Designing a nanobody against a Y3-like domain protein

The target is a glycan binding protein Y3-like domain-containing protein from Pleosporineae: MRVYSLISIAHAVSMVQAGCYVASTGLYGQSMKGADAAADDFCDDGLAGYFTEGQTKYRCFQLPNNKVEFWVGWTGSGGLSLKIDDCKKRLKDEINECSFGGESAVADWYFRVDPNWGEC

The starting binder is a nanobody of 124 residues: QVQLVESGGGLVQAGGSLRLSCAASGRTGSILVMGWFRQAPGKEREFVAAIYWHGGDTYYADSVKGRFTISRDNAKNTVYLQMNSLKPEDTAVYYCAARVTASKELGASEFDYWGQGTQVTVSS

Structure prediction before any mutation:
């Protein structure tokens, strides 16, 4: 049956929960609001938008004692654009649902936000 | 939700080459990592190689580094294991595995879906 319409794809994306790392590495702690705001800024500044096939974009947000790294990737066929609001929603889901960072993929879109020690 | 089918196993003389393939189907858009594991009779299943679906980073067990190469075909949802300079100790059932769960580890317990395996036999 071939009823995988735009509605099915949209529901799959909107229903995917963040994929959380278990307690083993960096922790957002008080940095969570800063990371959330950084997702807005990065998505507005090119982390969203057009992707060539297989492209992964990366951004790093420097905090006083740690960093928060952001990845967005596309592994589907051909080029495709990621809407700014979708970029923000998916990255913020990884941040706000996952205290130690997280990663997930759905419909060939990859999202990762990872707090860690050190500098960018 | 993800199905994996290995192929390409067989009998080969030491020093020879084989290429294994693993075709993924189902909800493949959730794959984070694909990997190869192997299990010889009486031994525990061991890690061979992995490739991160995004970014394409590859990792190898020390025992195969330099001889085996993992690669992928994005369009076909297929991963390959090129095995060169094969040794009798490479004899095992080779399993393809996929991880859809967030993790920073590559042990067998971190992988969610498994193929049924393909036999590789390397004769002296």
């Amino acid at each position: 049956m071939r009823v995988y319409s735009l509605i099915s794809i949209a529901h799959a994306v909107s229903m995917v929960q963040a994929g959380c790392y278990v307690a083993s590495t960096g922790l957002y702690g008080q940095s969570m609001k800063g990371a959330d705001a950084a997702a807005d800024d990065f998505c507005d500044d090119g982390l969203a938008g057009y992707f060539t096939e297989g492209q992964t974009k990366y951004r790093c947000f420097q905090l006083p004692n740690n960093k928060v790294e952001f990845w967005v990737g596309w592994t589907g066929s051909g080029g495709l654009s990621l809407k700014i609001d979708d970029c923000k929603k998916r990255l913020k889901d990884e941040i706000n649902e996952c205290s130690f960072g997280g990663e997930s993929a759905v419909a060939d879109w990859y999202f990762r936000v990872d707090p860690n020690w050190g500098e960018c | 939700q993800v199905q994996l089918v290995e192929s390409g196993g067989g009998l080969v003389q030491a020093g020879g080459s084989l290429r294994l393939s693993c075709a993924a189907s189902g909800r493949t858009g959730s794959i984070l990592v694909m990997g190869w594991f192997r299990q010889a009779p009486g031994k525990e299943r061991e890690f061979v190689a992995a490739i991160y679906w995004h970014g394409g980073d590859t990792y190898y067990a020390d025992s195969v580094k330099g001889r085996f190469t993992i690669s992928r075909d994005n369009a076909k949802n297929t991963v390959y294991l090129q095995m060169n300079s094969l040794k009798p100790e490479d004899t095992a059932v080779y399993y393809c595995a996929a991880r859809v769960t967030a993790s920073k580890e590559l042990g067998a317990s971190e992988f969610d879906y498994w193929g049924q395996g393909t036999q590789v036999t390397v004769s002296s």

The site lies mostly on the target's strands, where aromatic Y21 and Y110 accompany acidic E103 and D114 and basic R112. All three nanobody binding loops reach it: L32 of CDR1 and H54 of CDR2 rest against target Y110, while in CDR3, A102 meets target Y21, and R99 and K104 form salt bridges with target E103 and D114, respectively. Numbering runs sequentially along each chain and follows no antibody scheme.

Every structure and effect on binding here is computed rather than measured, with outcomes reflecting how a structure prediction model rates the interface. Each round makes one or more swaps in the parent, the best binder so far, and is compared with it.

What does L32H+G55V do to the starting design? It is predicted to weaken binding greatly. Binder L32 lies against target E103, S104, A105 and Y110, and G55 in CDR2 grazes target T56. The variant cannot be placed reliably. A polar histidine may suit that patch poorly, or valine may strain a loop that needs glycine's flexibility. Neither swap is kept.

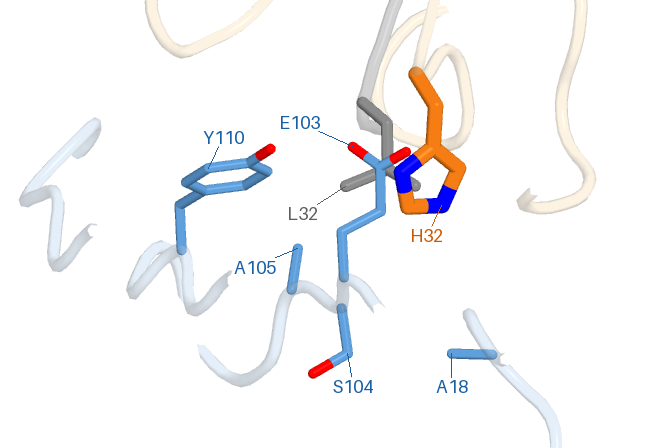
L32H near target E103, S104, A105 and Y110, with the old side chain gray, the new one orange and target residues blue. Here and below, any dashes link polar atoms that lie close in one sampled model; only those that persist from model to model count as bonds in the text.

How does L32F fare? It outperforms the parent in silico and is carried forward. Phenylalanine meets the same target residues as leucine, and its broad, nonpolar ring plausibly fits better beside target Y110. The pose shifts: binder Y52, H54 and K104 gain packing against target R112, T56 and D114, respectively, while binder G29 loses its backbone hydrogen bond to target D108.

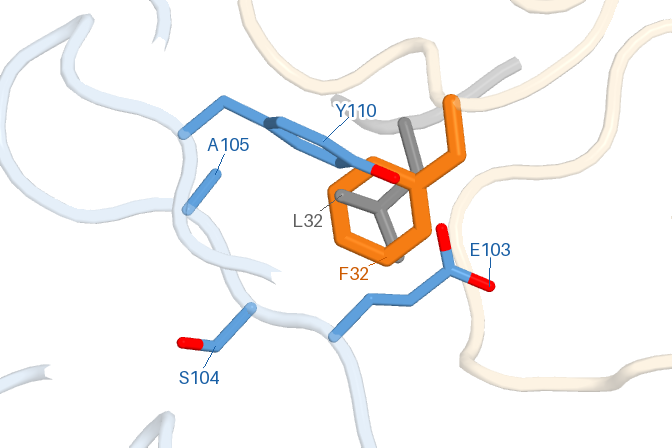
L32F beside target E103, S104, A105 and Y110.

What follows from R99S in CDR3? The swap is expected to reduce affinity and is dropped. Short, neutral serine cannot replace arginine's salt bridge to target E103, and binder F32 loses contact with target S104, A105 and Y110. New CDR2 contacts with target E103, T56 and W71 apparently fail to compensate.

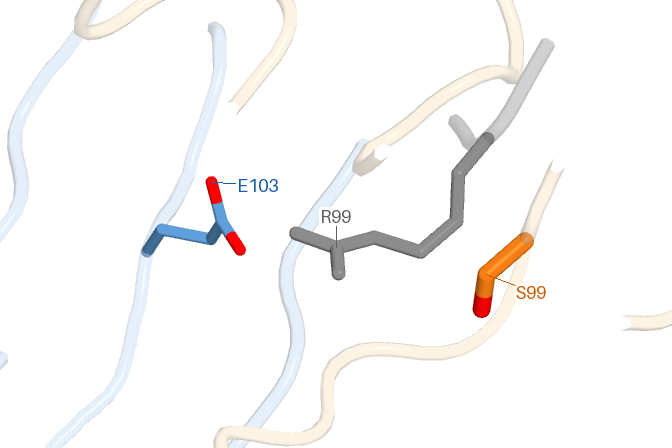
R99S with target E103.

Where does G29D+Y52R+H54F+A102P land? It scores far below the parent. Binder D29 brings a negative charge close to target D108, and F54 lacks histidine's contact with target T56. Binder R52 gains a salt bridge to target E103 as R99 loses its own, while P102 stays against target G19 and Y21 and also reaches E103. Charge repulsion is a plausible cost, but no single swap can be blamed.

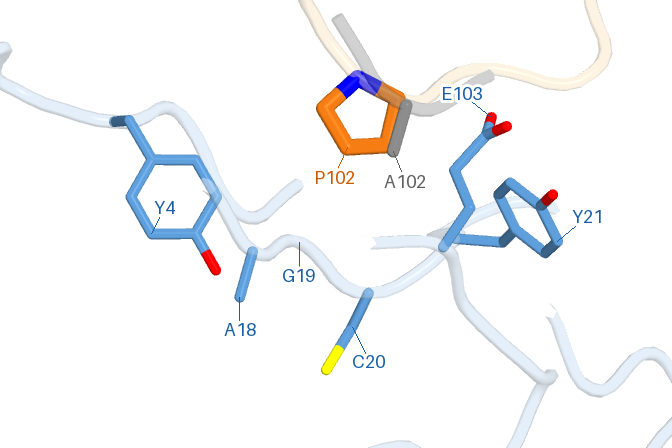
A102P among target G19, C20, Y21 and E103.

How does the calculation treat F32M+Y52H+R99E+S103R? It strongly disfavors the set and finds no dependable pose. In the parent, F32 covers the patch around target Y110, Y52 leans on target R112, and S103 brushes target Y21 and E103. Reversing the charge at binder position 99 could turn attraction to target E103 into repulsion, though the other swaps may also matter.

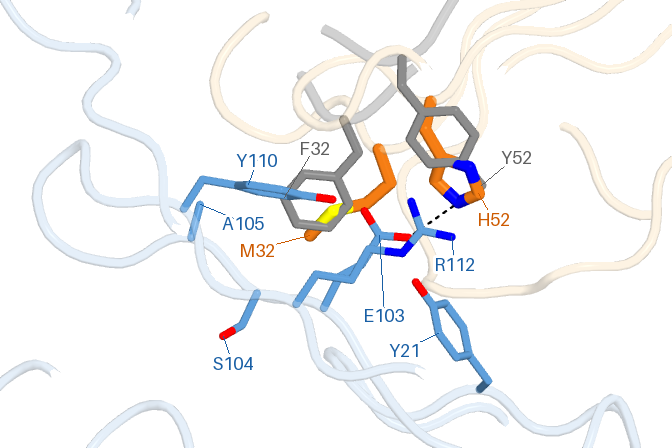
F32M and Y52H near target E103, A105, Y110 and R112.

What happens with D57F+S103N? The pair underperforms the parent by a wide margin in silico, leaving the binding geometry uncertain. Binder D57 in CDR2 only skims target W71, and binder S103 has similarly light contact with target Y21 and E103. Trading a small acid for a bulky ring is a big chemical change, but these contacts do not explain the loss.

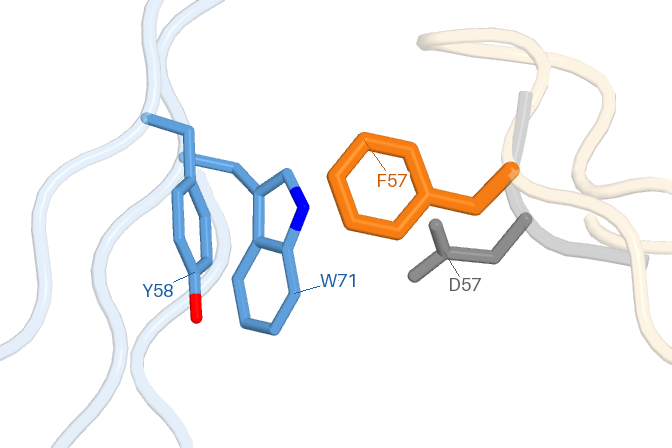
D57F near target Y58 and W71.

What is the effect of S30I+Y52R+S103K+E110D? Together they are predicted to strengthen binding, and all four enter the parent. Binder R52 takes over from R99 in the salt bridge to target E103, and lies against target R112 despite their like charges. Binder I30 lightly meets target Q17 and A105, K103 remains peripheral, and D110 has no lasting contact. Binder A102 gains contact with target E103, while K104 loses packing with target D114 and a hydrogen bond to target N116. The new salt bridge may help, but Y52R also appears in an earlier losing set, so credit stays with the group.

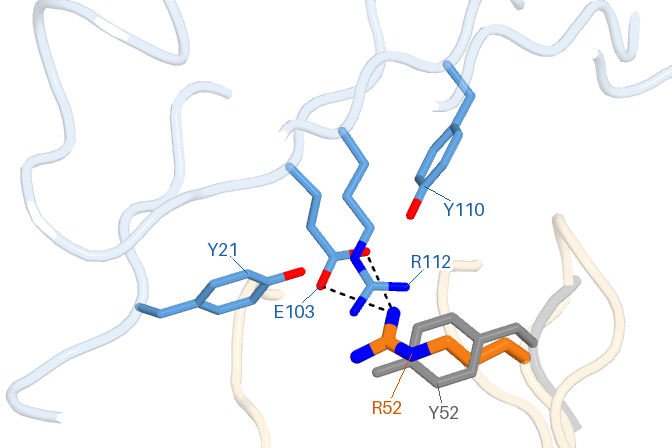
Y52R beside target Y21, E103, Y110 and R112.

How does H54Y+A102I compare? It scores far below the parent, and no trustworthy pose emerges. Binder H54 hydrogen bonds to target T56 and nestles against target G73 and Y110, while binder A102 sits close to target G19, Y21 and E103. Both replacements are larger, so crowding at either spot is a reasonable guess.

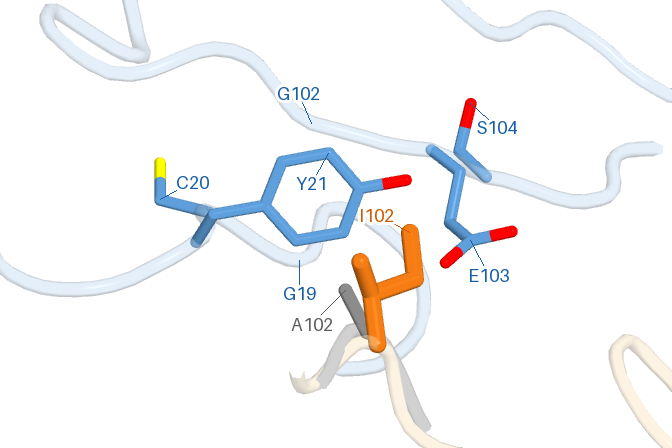
A102I laid onto the earlier design's pose, near target G19, Y21 and E103.

What does G29A do by itself? It scores about level with the parent and is not retained. The added methyl group in CDR1 keeps glycine's faint contacts with target T75, A105 and D108 and just reaches A107. Meanwhile, binder F32 and H54 lose packing against target A105 and T56, respectively, perhaps offsetting any gain.

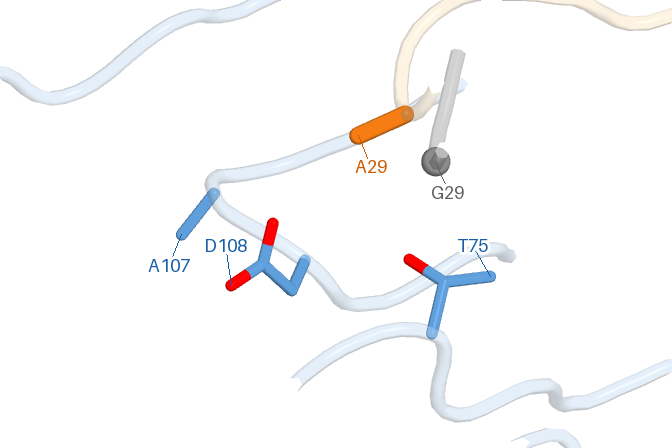
G29A near target T75, A107 and D108.

What comes of H54F+A102S? The pair is expected to reduce affinity sharply, and its placement is unresolved. Phenylalanine's ring cannot make histidine's hydrogen bond to target T56, and serine adds a polar hydroxyl where alanine's methyl meets target G19 and Y21. Either could be costly, but these binder positions change together, so their effects cannot be separated.

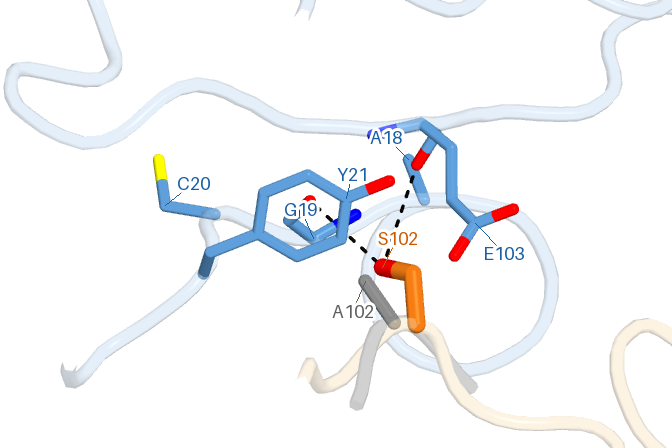
A102S among target G19, C20, Y21 and E103.

How does R27K+I30S+F32I+K103G turn out? It underperforms the parent in silico. Binder I32 retains contact with target E103 but gives up target S104, A105 and Y110, and binder A102 parts from target Y21. Binder G103 gains a backbone hydrogen bond to target E103, while positions 27 and 30 make little or no contact before or after. Losing the ring's coverage is a likely contributor, though it is not isolated.

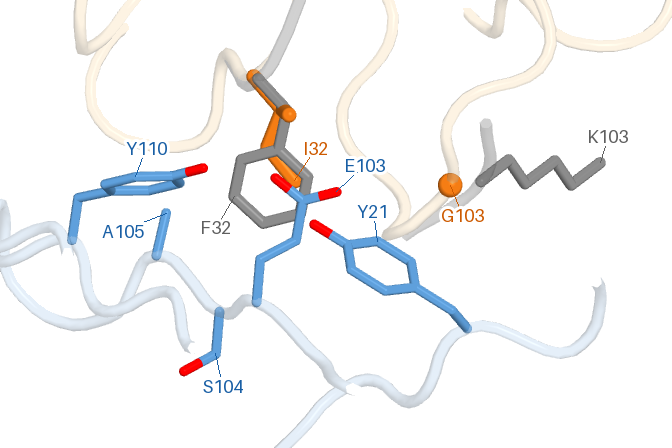
F32I and K103G with target Y21, E103, S104, A105 and Y110.

What about K104I alone? This swap is predicted to weaken binding severely, with no convincing pose. Lysine lays its hydrocarbon stem against target Y21 and pairs its charged tip with target D114. Isoleucine is nonpolar too, but lacks the reach and the charge, which suggests that hydrophobic contact is not enough here.

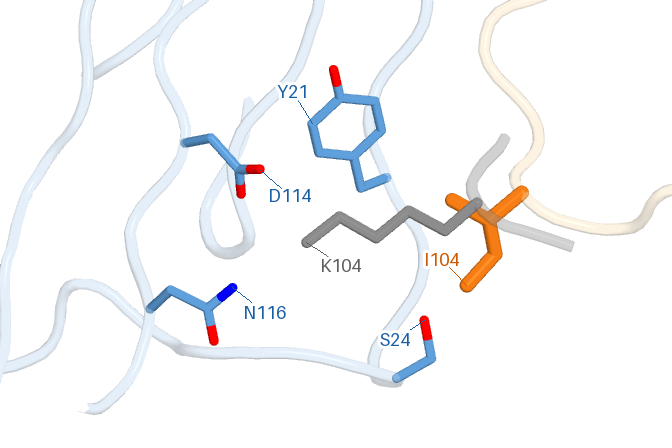
K104I near target Y21, S24, D114 and N116.

Where does F32Y+R52N stand? It is heavily disfavored by the calculation. Binder Y32 hydrogen bonds to the backbone of target Q17 and E103 but leaves target A105 and Y110. Binder N52 replaces the salt bridge with hydrogen bonds to target E103 and Y110. Elsewhere, binder D57 pairs with target R112, and H54 loses its hold on target T56. The new polar contacts seem a poor exchange for the packing and charge pairing lost.

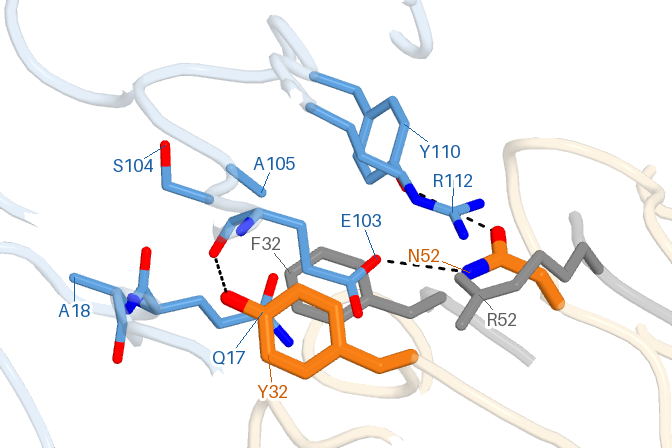
F32Y and R52N beside target Q17, E103, Y110 and R112.

What does G29A+V33A bring? The pair is expected to enhance affinity and becomes the parent. Binder A29 now settles against target D108. Binder N74, in the framework, meets target G54, the K103 backbone hydrogen bonds to target E103, and K104 regains packing with target D114. Since G29A alone changes little in the same parent, V33A appears to make the difference, by itself or with its partner. Binder position 33 has no stable target contact either way, so it may act by letting the loops adjust.

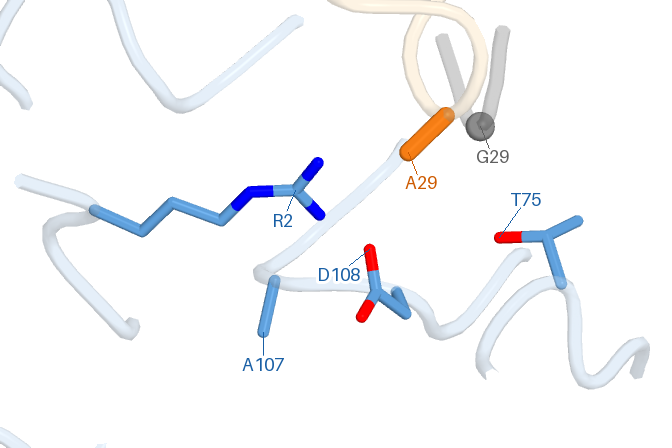
G29A with target R2, T75, A107 and D108.

How does R27L+K103I perform? It scores below the parent. Leucine loses the hydrogen bond from binder R27 to the backbone of target S14, whereas binder I103 preserves the backbone hydrogen bond to target E103. Binder I30 rearranges its contacts, and binder H54 and N74 lose packing with target G73 and G54, respectively. Those losses, or the removal of positive charge near an acidic site, may account for the decline.

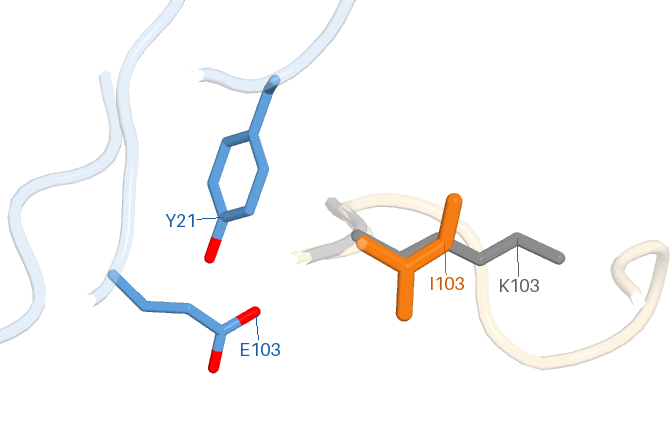
K103I beside target Y21 and E103.

What results from R27H+K104I? The calculation strongly disfavors it and cannot settle on a pose. In this parent, K104 lies against target Y21 and T25, forms a salt bridge with target D114, and hydrogen bonds to target N116 and the P115 backbone. Isoleucine's side chain can make none of those polar links. Histidine may also fall short of target S14, but the earlier result for K104I suggests that this swap could suffice.

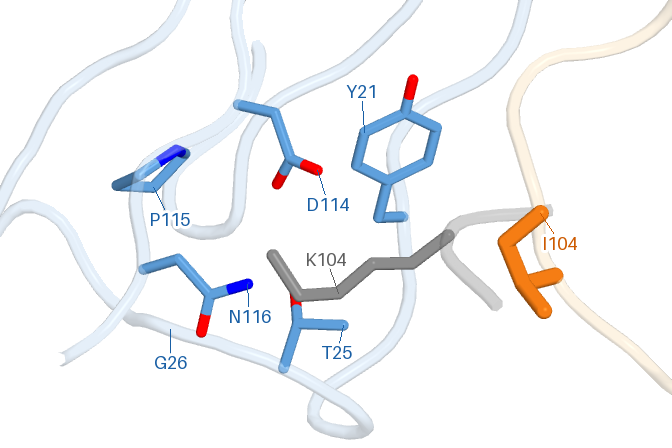
K104I among target Y21, T25, D114, P115 and N116.

The best design carries G29A+S30I+L32F+V33A+Y52R+S103K+E110D, scores far above the start and has a confidently predicted interface: QVQLVESGGGLVQAGGSLRLSCAASGRTAIIFAMGWFRQAPGKEREFVAAIRWHGGDTYYADSVKGRFTISRDNAKNTVYLQMNSLKPEDTAVYYCAARVTAKKELGASDFDYWGQGTQVTVSS

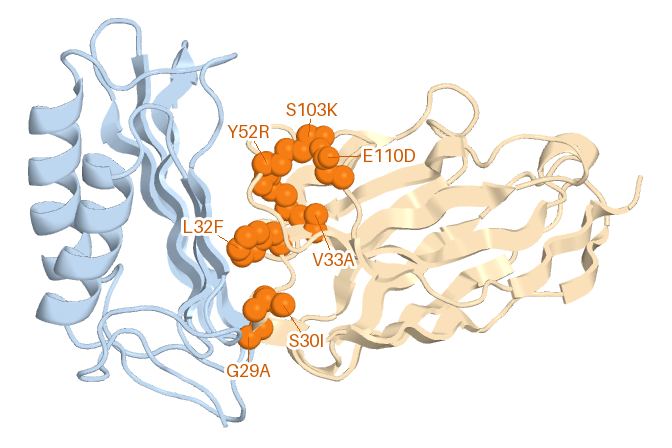
The whole final complex, with the target pale blue, the binder pale orange and side chains that differ from the start as orange spheres.

The predictions favor a binder that combines aromatic packing with well-placed positive charges. The clearest preferences are phenylalanine at binder position 32, spread over target Q17, E103, S104, A105 and Y110, and lysine at 104, reaching along target Y21 to D114. Target E103 appears to want an arginine partner, supplied first by binder position 99 and later by 52. Histidine at binder position 54, hydrogen bonded to target T56, and a small alanine at 102, against target G19 and Y21, also look worth keeping, although that evidence comes only from combined swaps. The same caution applies to binder R27 and the paired alanines at 29 and 33.

The calculations argue against trading binder K104 for a branched nonpolar residue and against leaving target E103 without a positive partner. Less directly, they discourage acids facing target D108 or E103, polar rings at binder position 32, and larger or more polar residues at 102. Extra hydrogen bonds are no assurance of better predicted binding when they come at the expense of these central contacts.